# Substitutions in a minibinder against a Flavobacterium DUF6452 family protein

The target was a DUF6452 family protein from Flavobacterium sp., possibly a single domain of it.

Target sequence: MKKIILLLLISFSFLSCEKDDICDATTPTTPRLVIEFYDNSIATPTLKSVTNLKAVASGMSEGVVFNTALPVINPSRYLFNGNKIYLPLNPSATTTTFSLKYDFGSASENEDVVTYNYTTQEVYISRACGYKYLFNLTNTNSNILSVDSNNWIKNIIIAKPNLESENEVHIKMFF

The starting design was a 64-residue helical minibinder.

Starting sequence: QEESEEERERRFRLLREANERAIQNDEDWQEFQELLRSGDLSVEALEELLRRIEERERRRREQQ

Predicted structure:
């Protein structure tokens, strides 16, 4: 009886350690900014695909990876075709600026620059998983399109200002 | 039905304004979210939403 109780107590100690030592691959991580693209020509929101979009955060030499299955030497690794992208915000700063180049590498290539200003919330997950960061865009000037004579993006709205997951669209861009 | 360029610009100005103002208050934000979900981003719908937002903003100022 007493020996069995001691074995159970020792087993419980191991279970407690195991919970903190492993980060399950399904654990929610820091969400990226989810942007969906729409046609600016009609009142009814209609999805519109971008062509060969390249996104580069200010201070980074390499573009956002859109096609992880492609090797680093393939330029298409960094080019997107479709209507929804996921862009990482810098959790160690209060601002992230993206260069968004439409139709990259063509004669019709057009760069727009978008700045996101945000607050962050640090959320402890576990010793093994560390922290995740949530972002908030409710402050004035949280979403700034730099104006030039030839913007390809015509309008941007915040559809969800609390970046808590990637299962929802945070930004809608009209072009 | 095609929108004129002037109508499109007015609609987008109203949409941007409604977005910026609604984000500041939970009730206004709920109405803005319902408008987005409905897909009715017409000038008429946006003007009506902005009118309701302005009325609630005025009431909040009077209560301070």
């Amino acid at each position: 009886m007493k020996k069995i109780i001691l074995l159970l107590l020792i087993s419980f100690s191991f279970l407690s350690c195991e919970k903190d030592d492993i980060c399950d691959a399904t654990t929610p991580t820091t969400p990226r900014l989810v942007i969906e693209f729409y046609d600016n020509s009609i009142a009814t929101p209609t999805l519109k695909s971008v062509t060969n979009l390249k996104a580069v955060a200010s201070g980074m030499s390499e573009g956002v990876v859109f096609n992880t299955a492609l090797p680093v030497i393939n330029p298409s690794r960094y080019l997107f075709n479709g209507n929804k992208i996921y862009l990482p915000l810098n959790p160690s700063a209060t601002t992230t600026t993206f260069s968004l180049k439409y139709d990259f590498g063509s004669a019709s290539e057009n760069e727009d620059v978008v700045t996101y200003n945000y607050t962050t919330q640090e959320v402890y997950i576990s010793r093994a998983c560390g922290y995740k960061y949530l972002f908030n865009l409710t402050n004035t000037n949280s979403n700034i399109l730099s104006v030039d004579s030839n913007n390809w993006i015509k309008n941007i709205i915040i559809a969800k200002p609390n970046l808590e997951s990637e299962n929802e669209v945070h930004i809608k861009m009209f072009f | 039905q095609e929108e004129s360029e002037e109508e499109r610009e007015r609609r987008f100005r109203l949409l941007r304004e409604a977005n910026e103002r609604a984000i500041q208050n939970d009730e206004d934000w709920q109405e803005f979210q319902e408008l987005l979900r409905s897909g009715d981003l017409s000038v008429e719908a946006l003007e009506e939403l902005l009118r309701r937002i302005e009325e609630r903003e005025r009431r909040r100022r009077e209560q301070q």

The site on the target comprised strand residues K154 to I158 and F174, together with loop residues around N40 to P45, L137 to S142, and A159 to P161. All structures and binding effects described here were computed, and none was measured. Each trial made one substitution in the current lead, initially the starting design, and was compared with that lead.

## The first helix and the target loop around A43

Trial 1 substituted R to E at position 11, where the binder's first helix rested against target A43. The predicted effect was strongly negative, and the variant could not be placed reliably on the target. Charge reversal or the shorter side chain may have been responsible.

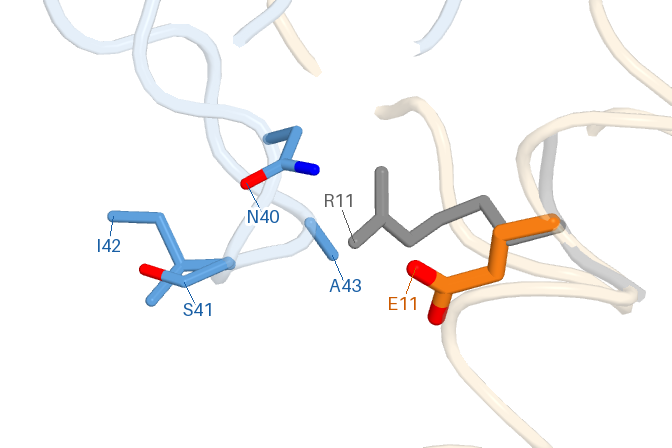
R to E at position 11, overlaid on the earlier pose near target N40 to A43, with the old side chain gray, the new one orange and target residues blue. In every panel, a dashed line is a polar contact in that particular model; the description keeps to bonds found in a majority of the models.

Trial 2 tested R to K at position 11, again replacing the arginine beside target A43. This variant came out far behind in the prediction, with its binding mode unresolved. Since lysine is also positive, charge alone appeared insufficient, and arginine's reach or flat guanidinium group may have mattered.

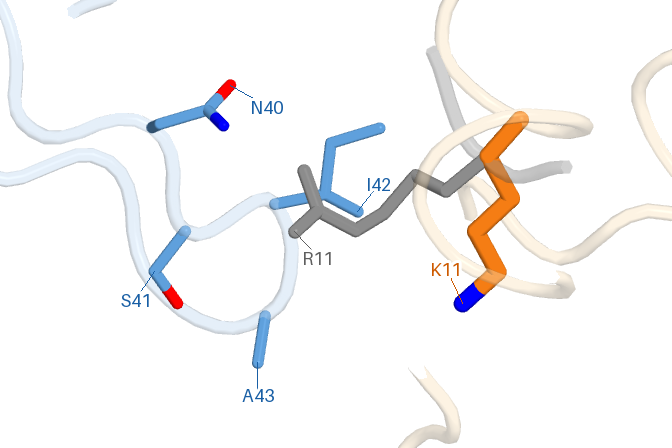
R to K at position 11, with target N40, S41, I42 and A43.

In trial 3, R to A at position 11 removed most of the side chain that met target A43. The variant underperformed in silico, though less severely than the previous two. Binder A11, F12 and L41 all made new contact with target I42, while binder L15 lost target F174. Alanine apparently allowed a rearrangement that only partly made up for the arginine.

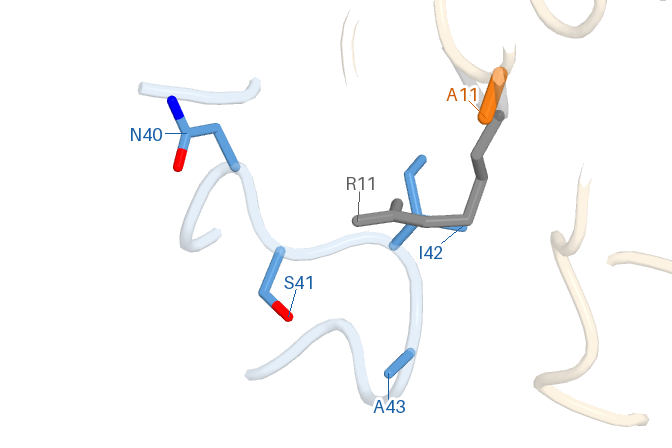
R to A at position 11, with target N40, S41, I42 and A43.

## Both helices along target I157 to P161

Trial 4 introduced Q to Y at position 33, in the second helix, where glutamine hydrogen-bonded to the backbone of target A159. The substitution was expected to hurt binding greatly, and no dependable complex emerged. A rigid aromatic ring probably could not reproduce the geometry of the amide's bond.

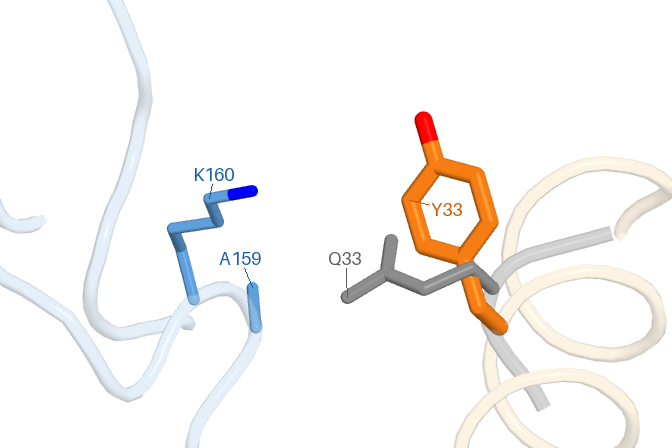
Q to Y at position 33, with target A159 and K160.

Trial 5 made the substitution I to P at position 23, a first-helix residue lying against target T138, I158 and P161. The variant underperformed badly in silico, and its placement was uncertain. Proline lacks a backbone NH and likely distorted the helix.

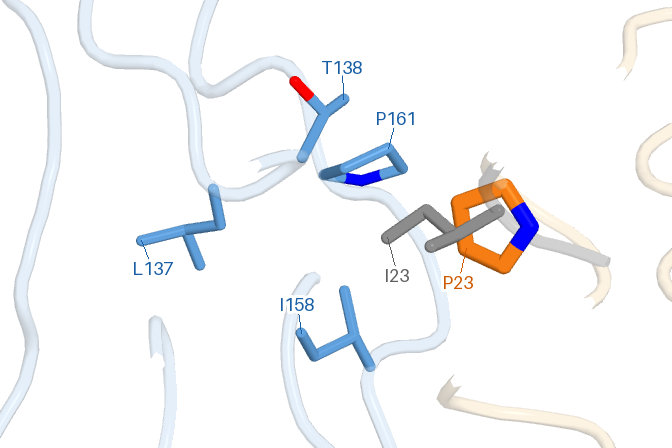
I to P at position 23, overlaid on the earlier pose beside target L137, T138, I158 and P161.

The substitution in trial 6 was L to N at position 36, whose leucine reached target I157 from the second helix. Its predicted effect was large and negative, leaving no trustworthy model of the complex. Asparagine is polar and a poor helix former, so it plausibly weakened both the hydrophobic contact and the helix.

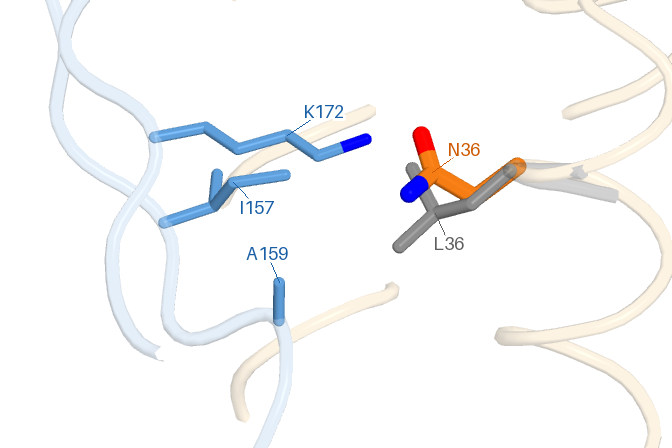
L to N at position 36, overlaid on the earlier pose near target I157, A159 and K172.

## The first helix across the target strands

Trial 7 examined F to W at position 12. The phenylalanine touched target N40, N155 and F174, and its backbone hydrogen-bonded to N155. The variant came out about level with the current lead in the prediction. Tryptophan kept N40 and N155, including the hydrogen bond, but exchanged F174 for target K154. The gain and loss may have offset each other.

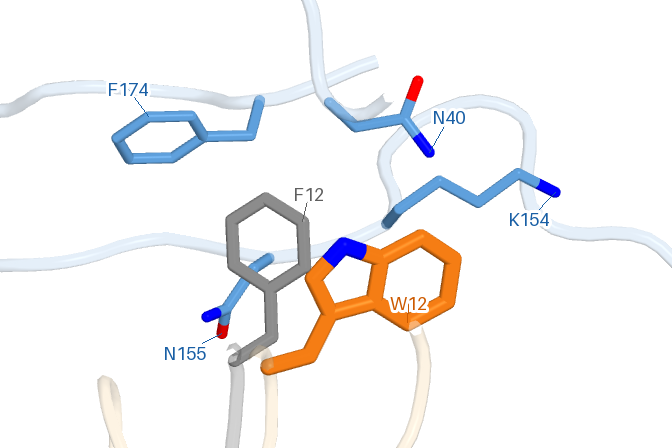
F to W at position 12, with target N40, K154, N155 and F174.

Trial 8 substituted I to M at position 23, replacing the isoleucine against target T138, I158 and P161. The predicted effect was essentially neutral. Methionine retained I158 and P161 but lost T138, suggesting that the T138 contact was dispensable and that branching was not required.

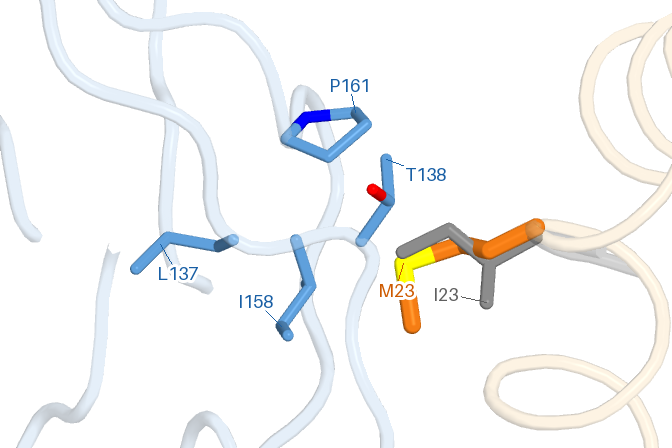
I to M at position 23, with target L137, T138, I158 and P161.

In trial 9, the substitution was L to Q at position 15, where leucine sat against target I157 and F174. The variant fell far behind in the prediction and could not be positioned with confidence. Those nonpolar target side chains offered no hydrogen-bonding partners, so burying an amide there was probably costly.

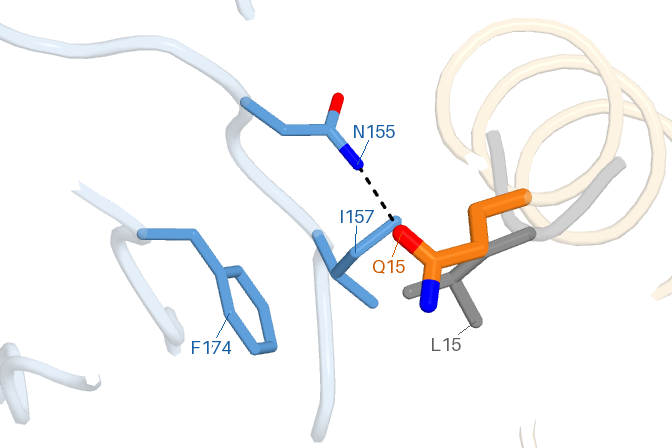
L to Q at position 15, with target N155, I157 and F174.

Trial 10 tested R to Q at position 16, whose arginine hydrogen-bonded to target N155. This was expected to hurt binding. Glutamine only grazed N155, and binder N19 lost its close packing against target I158. The shorter side chain apparently could not sustain the hydrogen bond.

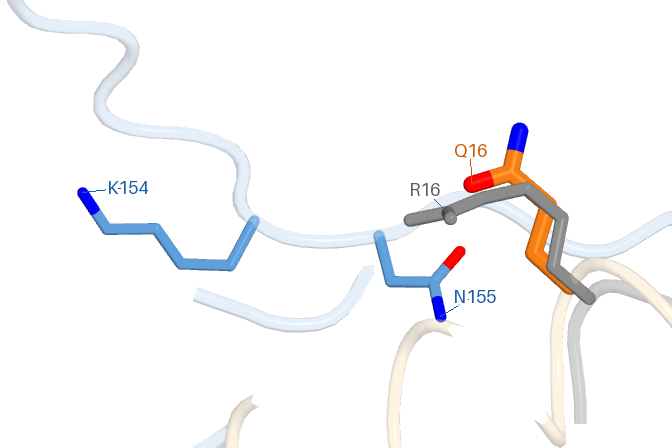
R to Q at position 16, with target K154 and N155.

## Contacts around target I157, I158 and A159

Trial 11 introduced W to M at position 29, where the second helix met target A159 and P161. The variant outperformed the starting design in silico and became the current lead. Methionine kept both contacts, and binder F32 now reached target I157. However, the hydrogen bonds from the binder's F12 backbone to target N155 and from binder Q24 to the target's T138 backbone disappeared. A slimmer, flexible side chain may have let the second helix settle more favorably.

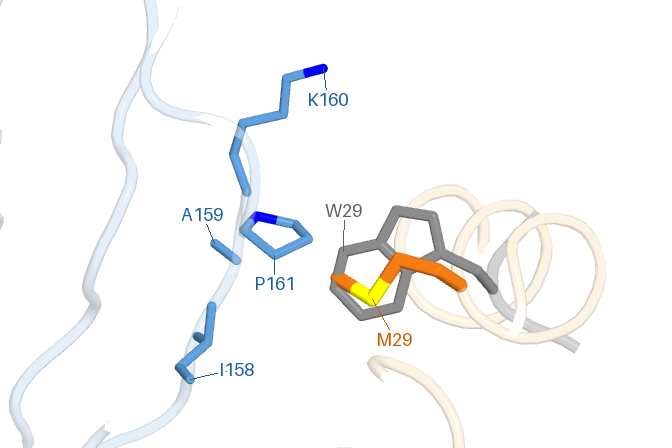
W to M at position 29, with target I158, A159, K160 and P161.

Trial 12, on the M29 background, substituted L to R at position 15, where leucine contacted target I157. The predicted effect was strongly negative. Arginine touched both I157 and F174, but binder F12 lost target F174 and binder R16 lost its hydrogen bond to target N155. As with glutamine, a polar group probably suited this hydrophobic patch poorly, and the longer chain may have displaced its neighbors.

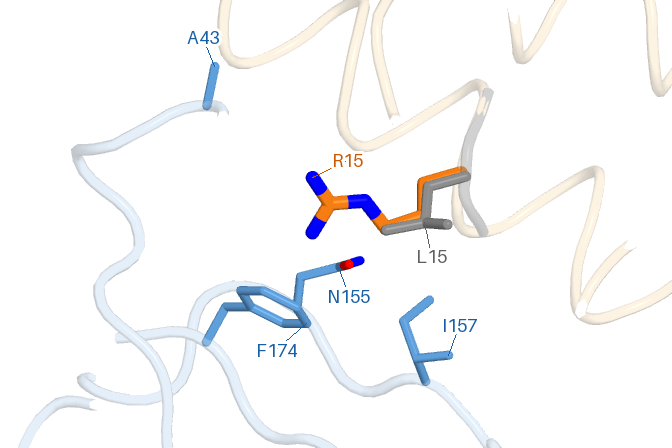
L to R at position 15, with target A43, N155, I157 and F174.

Trial 13 made the substitution M to Y at position 29, beside target A159 and P161. The variant came out far behind in the prediction, without a reliable bound arrangement. Size alone could not account for this, because the larger tryptophan had supported a defined interface. Tyrosine's shape or its hydroxyl may have been the difficulty.

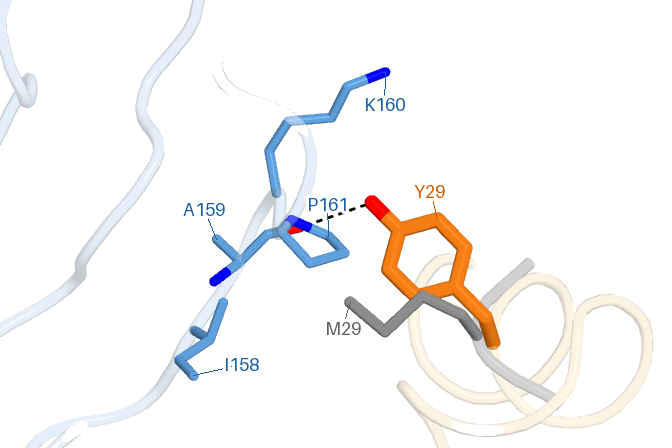
M to Y at position 29, with target I158, A159, K160 and P161.

Trial 14 tested I to R at position 23, which in the current lead touched target T138 and I158. The substitution was expected to hurt severely, and the complex was poorly defined. Given that methionine had been tolerated, the likelier problem was a large charged group near I158 rather than the loss of isoleucine's shape.

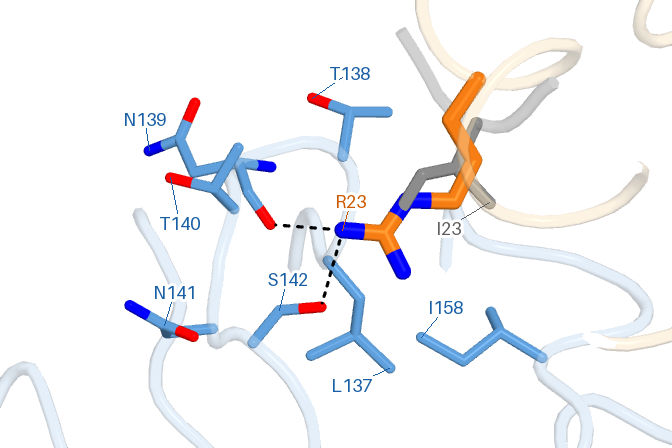
I to R at position 23, with target L137 to S142 and I158.

In trial 15, F to A at position 32 removed the second-helix ring that lay against target I157. The variant underperformed by a wide margin in silico. Alanine made no consistent contact with the target, although binder Q33 gained packing against target A159. The ring probably covered I157 and may also have supported the binder's own core.

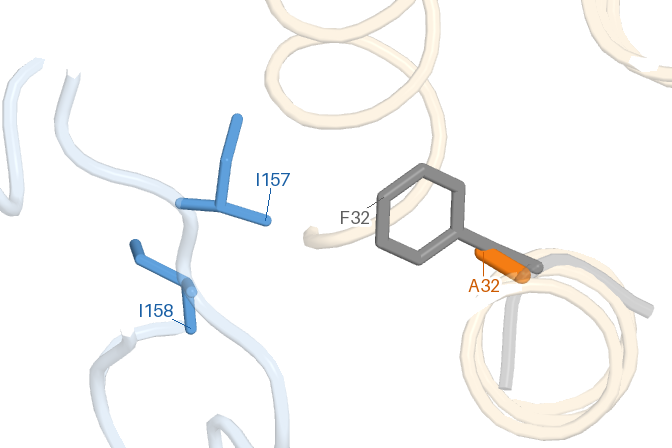
F to A at position 32, with target I157 and I158.

Trial 16 examined N to H at position 19. This first-helix asparagine nestled against target I157 and I158 and hydrogen-bonded to the I158 backbone. The predicted effect was sharply negative, and no convincing binding mode was found. The bulkier imidazole likely could not meet the strand backbone in the same close geometry.

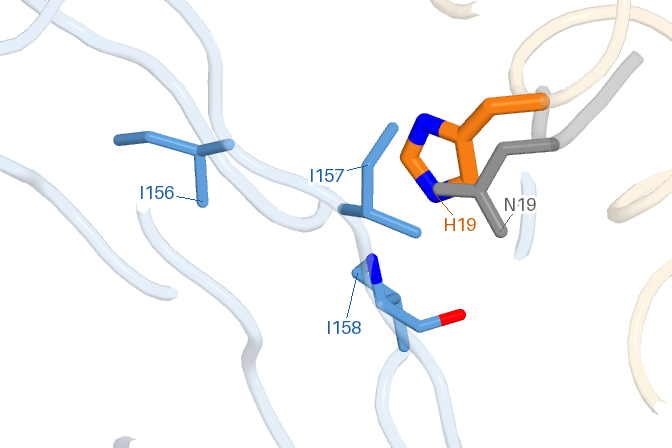
N to H at position 19, with target I156, I157 and I158.

## The first helix at target F174 and T138

Trial 17 substituted F to M at position 12, where phenylalanine contacted target N40, N155 and F174. The variant came out ahead in the prediction and became the current lead. Methionine preserved these contacts, and the hydrogen bond from its backbone to N155 returned. That bond had also been present with phenylalanine and tryptophan on the starting background, so it was not specific to methionine. A flexible chain may simply have fitted better than either ring.

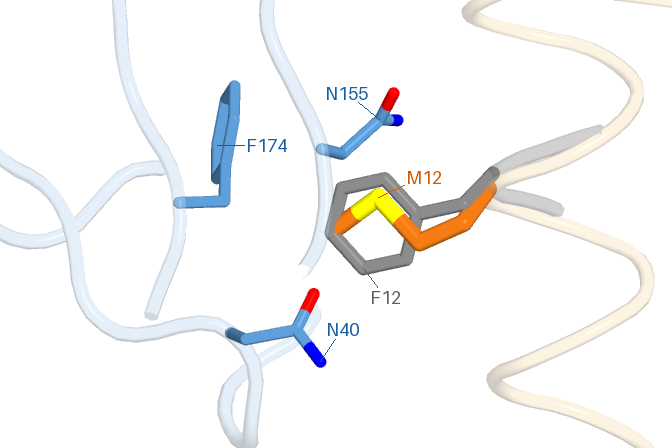
F to M at position 12, with target N40, N155 and F174.

Trial 18, with M12 and M29 in place, tested I to T at position 23, next to target T138 and I158. The variant performed about equally in silico, and the current lead was retained. Threonine kept I158 but lost T138, and binder M29 lost target A159. As with methionine at position 23, an uncharged residue touching I158 seemed sufficient.

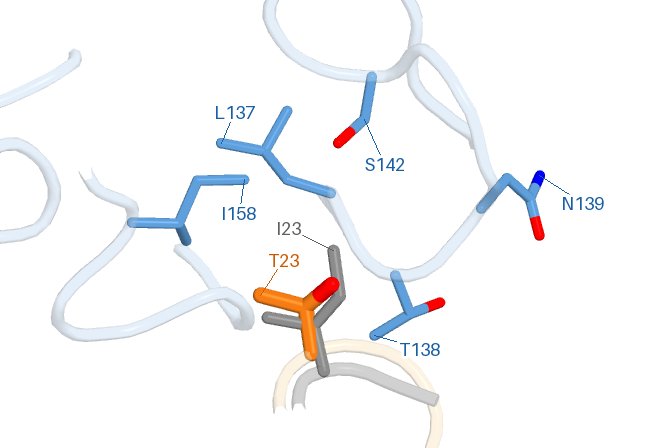
I to T at position 23, with target L137, T138, N139, S142 and I158.

## The complete interface

The best design was the variant from trial 17, carrying W to M at position 29 and F to M at position 12. It came out far ahead of the starting design in the prediction, with a confidently modelled interface. In this model, binder Q24 again hydrogen-bonded to the target's T138 backbone, and binder L36 lay against target A159.

Final sequence: QEESEEERERRMRLLREANERAIQNDEDMQEFQELLRSGDLSVEALEELLRRIEERERRRREQQ

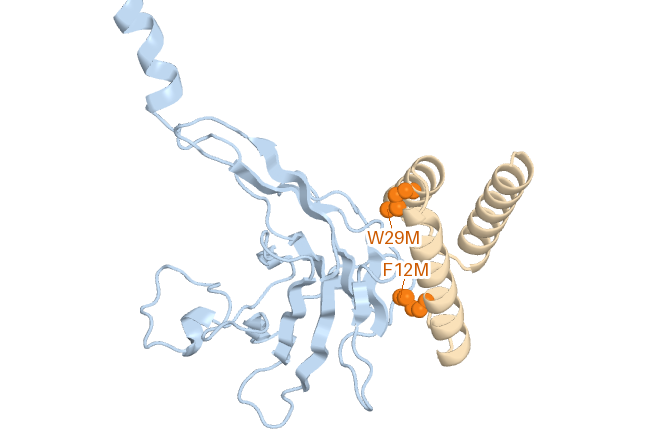
The final complex, with the target pale blue, the binder pale orange and the side chains that differ from the start as orange spheres.

The predictions favored hydrophobic coverage of target I157, F174 and A159 by binder L15, F32 and L36. They also favored methionine over the aromatic residues tried at binder position 12, facing target N40, N155 and F174, and at position 29, facing A159 and P161. Around these, the preferred polar residues were binder N19 and Q33, bonding to the target backbone at I158 and A159, binder R16, bonding to target N155, and binder R11, beside target A43.

Binder position 23, against target I158, was more permissive, accepting isoleucine, methionine or threonine but neither proline nor arginine. The predictions also argued against polar residues at binder positions 15 and 36, removal of the ring at 32, tyrosine at 29, rings in place of the amides at 19 and 33, and shorter replacements for the arginines at 11 and 16.